The target was the chloroplast translation initiation factor IF-1: MKKQNLIDMEGIVTESPPNAMFRVCLDNGCQVPTHISGKIRRNYVRILPGDRVKVELSPYDLTKGRITYRFRNKRTSGTQQ

The starting antibody Fv, with heavy chain (HC) and light chain (LC) each numbered sequentially, was: VH: EVQLVQSGAEVKKPGASVKVSCKASGYGATVLFVHWVRQAPGQGLEWMGRIRLSSGSTNYAQKFQGRVTMTRDTSISTAYMELSRLRSDDTAVYYCARIGADYWGQGTLVTVSS VL: QSVLTQPPSVSEAPRQRVTISCSGSSSNIGLQIIHWYQQLPGKAPKLLIYYNTYRHAGVSDRFSGSKSGTSASLAISGLQSEDEADYYCAAQSFFVPRSVFGGGTKLTVL

Folding the sequences together gives this model.
């Protein structure tokens, strides 16, 4: 049995380090070390610096984030946020 | 990888203003949050505020509210910090940085003397 | 905005271990993201530890960070003369766009 109050935030991938731990600058300005989700990995979604992503964080450990979604270029989101 | 390059040293008189530039380059430079941190001679690091380059949104430390203005030019990925009504205790090295990452500018010495 | 308190100085013999503390008010540092910086004379600060415990690339594994409640620590093992520097903790708030530096700690290796 599992019940979680997870935090979803958006950000831009700033680094794609060799160990597959991505650094994401969240819209709140925090640089969060993140790993990709199993869904992202299984679908061979490539995460590159500059990509806009959704990051899931546990309220119990805000130092660990997980990339769960990569936004596509077809969105009209601006650089404001 | 991101690099932060600052404008050169300045000498100012009390009452003047100074505007320091910080050019960001590399992946994510346009969404970079640029922090401004100063260090008076022989003193510690003092956070002044930050700006988001993509939106121009700012947050200032209370001590500098009313004297500092942070701006940016997204076309050249450059942040600016302007400090007005300078006084001698504003003499310091001014850094731009991205806190939480090893991206610091080289520092800009601002000397305020009569 | 809270004050981060660091000891003004610490010293220890070569090859020994030293710990530098960083503490804030009880309600602040518990939700803060802590970074640690080394500053050599005349140089810009250099990142050692980010996001409480993660060591920055190229930083020796002799450096480690920890955080518990309202307190954070930088530990340096196997002290070397080149570790003599000023060390700063910085707190970045996750929910409020605010940062603050500790007062800094001068490390002397005797």
């Amino acid at each position: 049995m599992k019940k979680q109050n997870l935090i979803d935030m958006e950000g831009i991938v700033t680094e794609s380090p060799p160990n597959a731990m991505f650094r994401v600058c969240l819209d709140n300005g925090c640089q969060v070390p993140t790993h990709i989700s199993g869904k992202i990995r299984r679908n061979y979604v490539r995460i590159l610096p500059g990509d806009r992503v959704k990051v899931e964080l546990s309220p119990y450990d805000l130092t660990k984030g997980r990339i769960t979604y990569r936004f596509r270029n077809k969105r009209t989101s601006g650089t404001q946020q | 990888e991101v690099q932060l390059v600052q404008s050169g040293a300045e000498v100012k008189k009390p009452g003047a203003s100074v505007k320091v530039s910080c050019k960001a380059s590399g992946y994510g430079a346009t969404v970079l949050f640029v922090h401004w941190v100063r260090q008076a001679p022989g003193q510690g690091l003092e956070w002044m505020g930050r700006i988001r380059l993509s939106s121009g949104s700012t947050n200032y430390a209370q001590k500098f509210q009313g004297r500092v203005t942070m701006t940016r030019d997204t076309s050249i990925s450059t942040a600016y910090m302007e400090l007005s009504r300078l006084r001698s205790d504003d003499t310091a090295v001014y850094y731009c940085a991205r806190i939480g990452a090893d991206y610091w500018g080289q520092g800009t010495l601002v000397t305020v003397s009569s | 905005q809270s004050v981060l308190t660091q000891p003004p100085s610490v010293s220890e013999a070569p090859r020994q271990r030293v710990t530098i503390s960083c503490s804030g008010s009880s309600s602040n540092i518990g939700l803060q993201i802590i970074h640690w910086y080394q500053q050599l004379p005349g140089k810009a600060p250099k990142l050692l530890i980010y996001y409480n415990t993660y060591r920055h690339a190229g930083v020796s594994d002799r450096f480690s960070g920890s955080k518990s409640g309202t307190s954070a620590s930088l530990a340096i093992s196997g002290l070397q003369s080149e570790d003599e520097a000023d060390y700063y903790c910085a707190a970045q708030s996750f929910f409020v766009p605010r940062s603050v530096f500790g007062g800094g700690t001068k490390l002397t290796v005797l």

All the structures and outcomes that follow were computed from a model, and remain plausible predictions that no experiment has checked.

## Variant 1

LC Y50R+Y51I was predicted to bind much worse than the starting design. Framework Y50 had rested against target R23 and P33, while Y51 in CDR-L2 covered Q31, V32, P33, L62 and T63 and hydrogen-bonded to the L62 backbone. The variant could not be placed reliably, perhaps because both rings were gone and an arginine now faced R23.

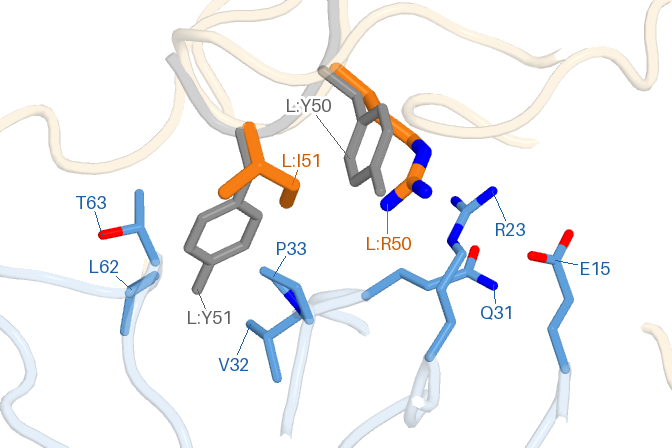
LC Y50R+Y51I near target R23, P33 and L62, with old side chains gray, new ones orange and target residues blue. The close-ups each come from a single predicted structure, whose polar contacts are dashed; the text follows the consensus of the predictions, so the two can differ.

## Variant 2

HC R52Y+LC Y50R was predicted to destabilize the complex severely, and left the binding geometry uncertain. HC R52 in CDR-H2 had formed a salt bridge with target D27 and bonded to its backbone. Neutral tyrosine cannot supply that charge pairing, though LC Y50R may also have contributed.

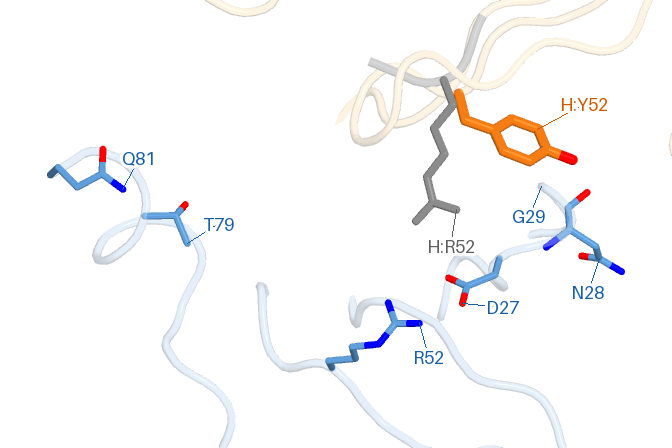
HC R52Y beside target D27, N28 and G29.

## Variant 3

With HC V31D+F33V, binding was predicted to diminish sharply. These CDR-H1 residues had lain against the target, V31 on I12 and F33 on C25, D27 and G29. No dependable arrangement emerged; a charge beside greasy I12 and the loss of a broad ring were both plausible causes.

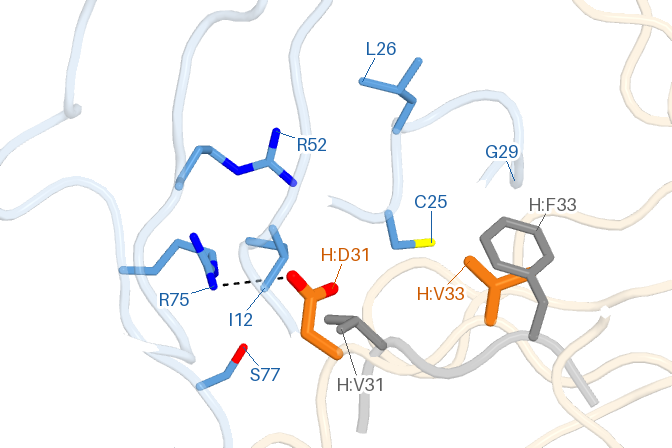
HC V31D+F33V near target I12, C25 and G29.

## Variant 4

HC F33P+LC Y54F was predicted to bind worse. In CDR-L2, F54 kept the tyrosine's contacts with target M21 and P33, but HC P33 only grazed C25 and G29. The antibody shifted, and although HC Y27 reached target G50, the salt bridge to D27 broke and LC Q92 left G29 and C30. Proline probably filled the ring's space poorly.

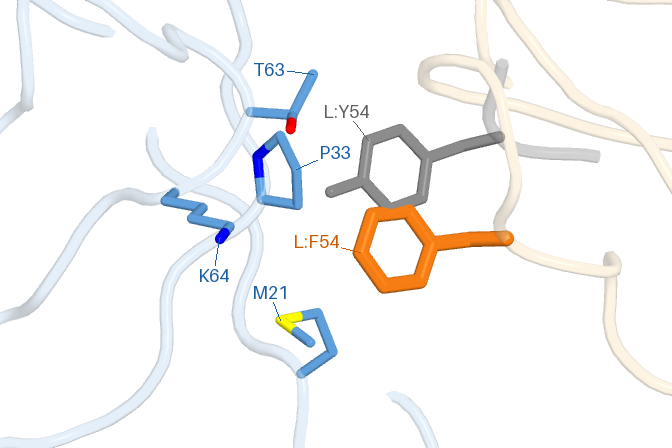
LC Y54F beside target M21 and P33.

## Variant 5

The model predicted that HC S54L+LC Y54W would diminish binding. Neither residue at HC 54, in CDR-H2, engaged the target consistently, and tryptophan met the same M21 and P33 as tyrosine. HC V31 lost I12, while HC L32 gained I12 and C25 and LC H56 bonded to R23. These exchanges did not clearly explain the decline.

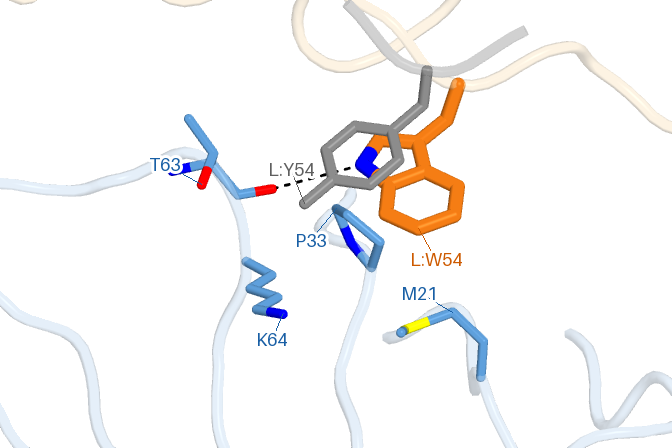
LC Y54W next to target M21 and P33.

## Variant 6

HC F33Y+LC Y54N was predicted to destabilize the complex, with no trustworthy placement. Small, polar asparagine may have covered target M21 and P33 poorly, but the hydroxyl added near C25 and G29 could also have mattered.

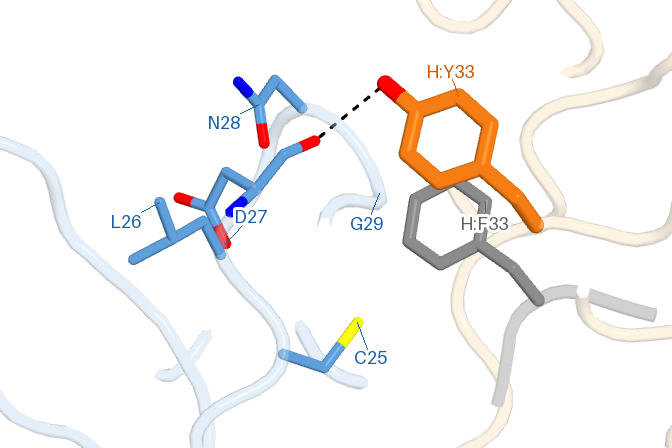
HC F33Y near target C25, D27 and G29.

## Variant 7

Much worse binding was predicted for HC V31K+LC F94Y. F94, in CDR-L3, had nestled among target M9, L26, C30, L57 and L62, its backbone bonded to N28. The new arrangement was unresolved, but a hydroxyl in that hydrophobic pocket or a charged lysine beside I12 could have been costly.

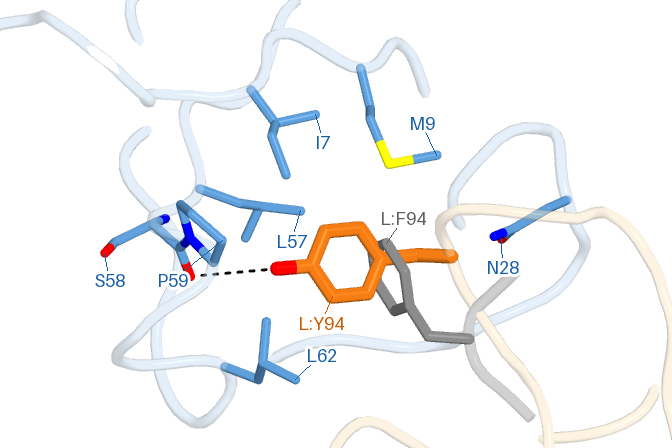
LC F94Y among target M9, L57 and L62.

## Variant 8

HC R50G+LC Y54F was predicted to diminish binding greatly, and gave no credible binding mode. R50 in CDR-H2 had only brushed target N28 and G29. Since LC F54 had kept its contacts in variant 4, suspicion fell on the glycine, which may have left neighboring side chains unsupported.

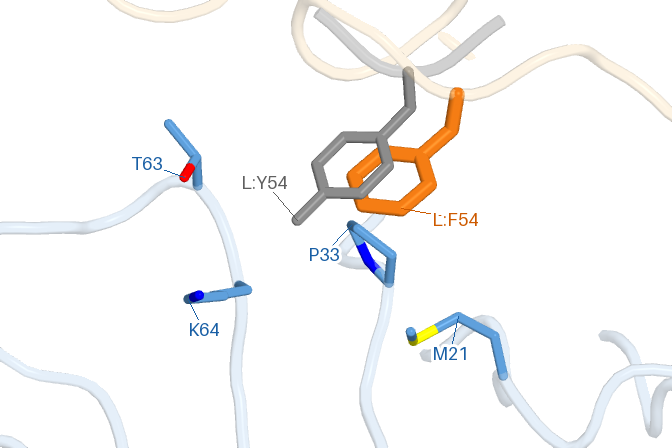
LC Y54F alongside target M21 and P33.

## Variant 9

LC N52G+A57K was predicted to boost binding, and became the parent sequence. Within CDR-L2, glycine gave up the asparagine's contact with target T63, and lysine just reached N19, where alanine had no lasting partner. LC Y51 also lost its bond to the L62 backbone. The contacts did not account for the gain.

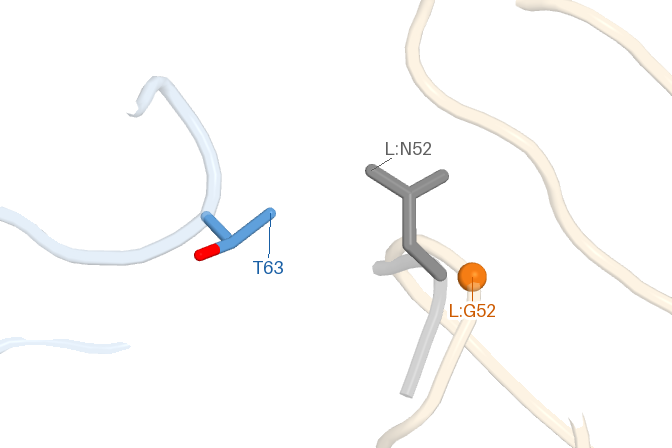
LC N52G near target T63.

## Variant 10

Against this new parent sequence, LC I33V+F94V was predicted to bind far worse. I33 in CDR-L1 had touched target C30, and F94 had filled its pocket, which now included I7. The model found no convincing fit, possibly because the smaller valines left hydrophobic surface uncovered.

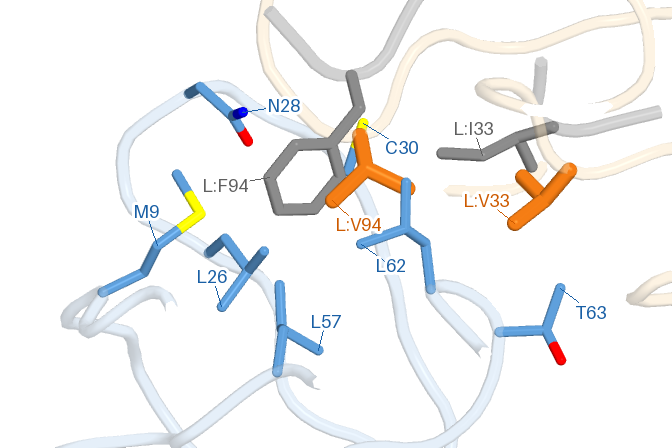
LC I33V+F94V facing target M9, L26, C30 and L62.

## Variant 11

LC I34V+F94V was predicted to destabilize the complex badly, again without a reliable structure. I34 in CDR-L1 had no regular target partner. The recurrence of F94V suggested that the pocket needed more than valine's bulk, although that mutation was never tested alone.

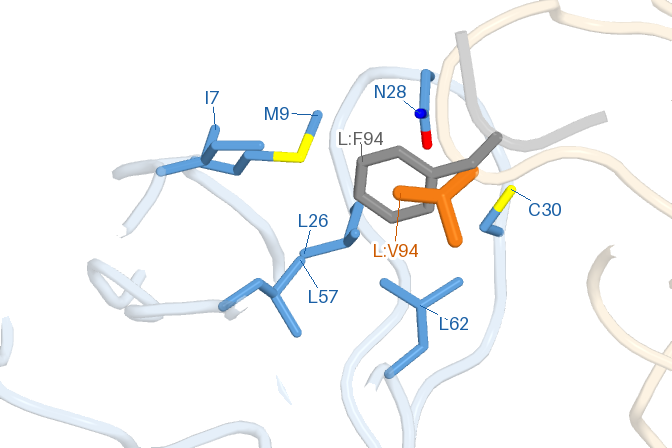
LC F94V among target I7, M9, L26 and L57.

## Variant 12

For HC G26Q+LC Y51L, the prediction was greatly diminished binding and an uncertain placement. G26 in CDR-H1 had merely skimmed target Q81, whereas Y51 spanned Q31 through P33, L62 and T63. Leucine, like isoleucine earlier, may have been a poor substitute for a flat ring; losing glycine's flexibility was another possibility.

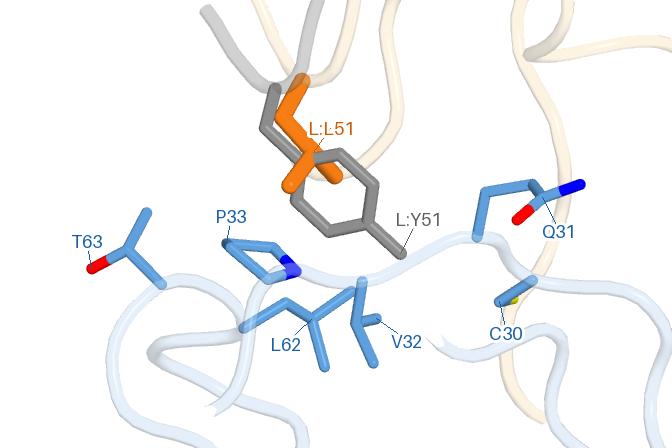
LC Y51L beside target Q31, V32, P33 and L62.

## Variant 13

HC Y27L+LC F95L was predicted to bind much worse, with no settled orientation. Y27 in CDR-H1 had only grazed target Q81, and F95 in CDR-L3 had leaned on I7. Such modest contacts hardly explained so large a loss; the rings may also have shaped their loops.

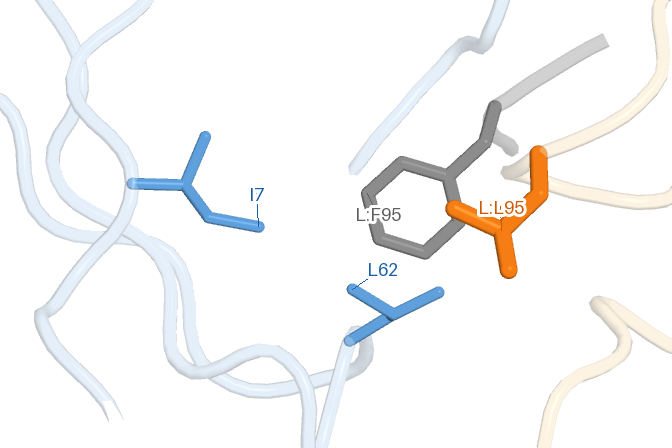
LC F95L near target I7 and L62.

## Variant 14

HC L32F+I99Q was predicted to stabilize the complex, and was carried forward as the parent sequence. In CDR-H1, phenylalanine kept leucine's contacts with target I12 and C25 and extended to T14. In CDR-H3, glutamine still lay against C25 and Q31 but added a hydrogen bond to Q31.

HC D102 also bonded to Q31, and LC Y51 to its backbone. HC R52 no longer sat near the like-charged target R52, while LC Q92 lost its bond to G29. Wider coverage and better polar pairing probably helped, though neither mutation could be credited alone.

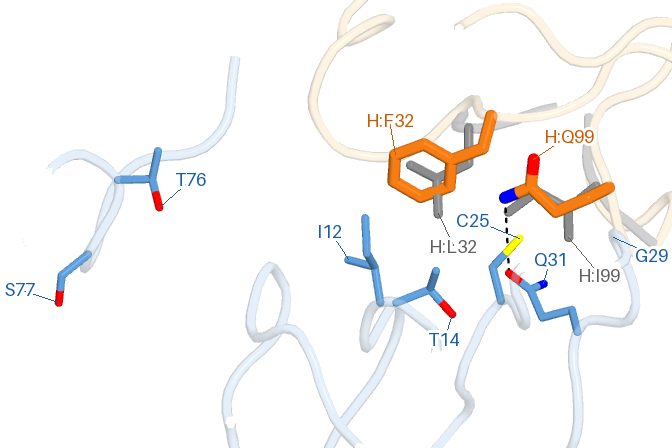
HC L32F+I99Q against target I12, T14, C25 and Q31.

## Variant 15

HC F33Y+LC Q32L was predicted to diminish binding relative to that parent sequence. Tyrosine kept target C25 and G29, lost N28 and bonded to the D27 and G29 backbone, while HC R52 no longer pressed against D27. In CDR-L1, Q32 had touched L62 and hydrogen-bonded to the backbone of P59, D61 and L62; leucine held none of this. That loss may have outweighed the new bonds.

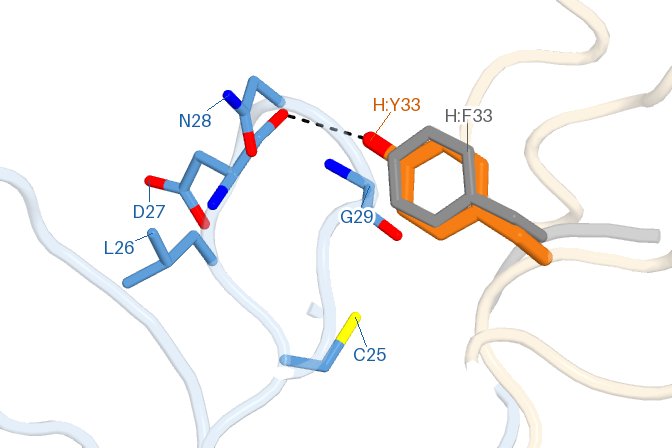
HC F33Y beside target C25, D27, N28 and G29.

## What the predictions favored

The best design was variant 14, combining HC L32F+I99Q with LC N52G+A57K. It was predicted to bind far better than the start, through a confidently modelled interface.

Its sequence was: VH: EVQLVQSGAEVKKPGASVKVSCKASGYGATVFFVHWVRQAPGQGLEWMGRIRLSSGSTNYAQKFQGRVTMTRDTSISTAYMELSRLRSDDTAVYYCARQGADYWGQGTLVTVSS VL: QSVLTQPPSVSEAPRQRVTISCSGSSSNIGLQIIHWYQQLPGKAPKLLIYYGTYRHKGVSDRFSGSKSGTSASLAISGLQSEDEADYYCAAQSFFVPRSVFGGGTKLTVL

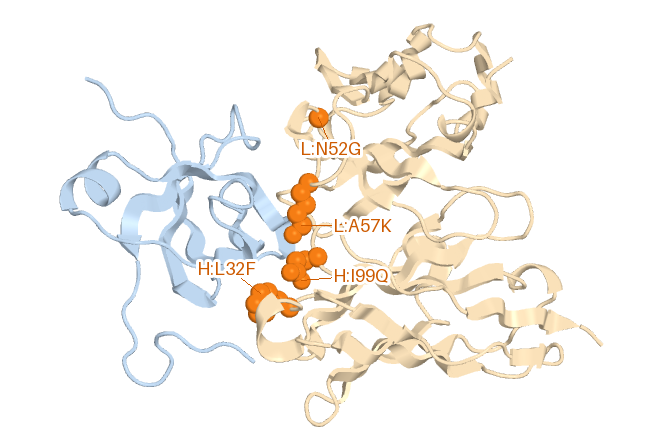
The whole final complex, with the target pale blue, the binder pale orange and side chains that differ from the start as orange spheres.

Mutations always came in pairs, so preferences at single positions were inferences. The predictions favored aromatic rings over the target's strands: LC F94 in the pocket of I7, M9, L26, C30, L57 and L62, LC F95 on I7, LC Y50, Y51 and Y54 around P33, and HC F32 and F33 around C25.

They also favored matched polar partners: HC R52 for target D27, HC R50 for the N28 backbone, HC Q99 for Q31, HC D102 for R23 and Q31, and LC Q32 for the backbone of P59, D61 and L62.

The changes to avoid, by these predictions, were shrinking those rings, adding a hydroxyl at HC 33 or LC 94, putting charge at HC 31 near target I12, and removing the arginines or glutamine that gripped the target's loops.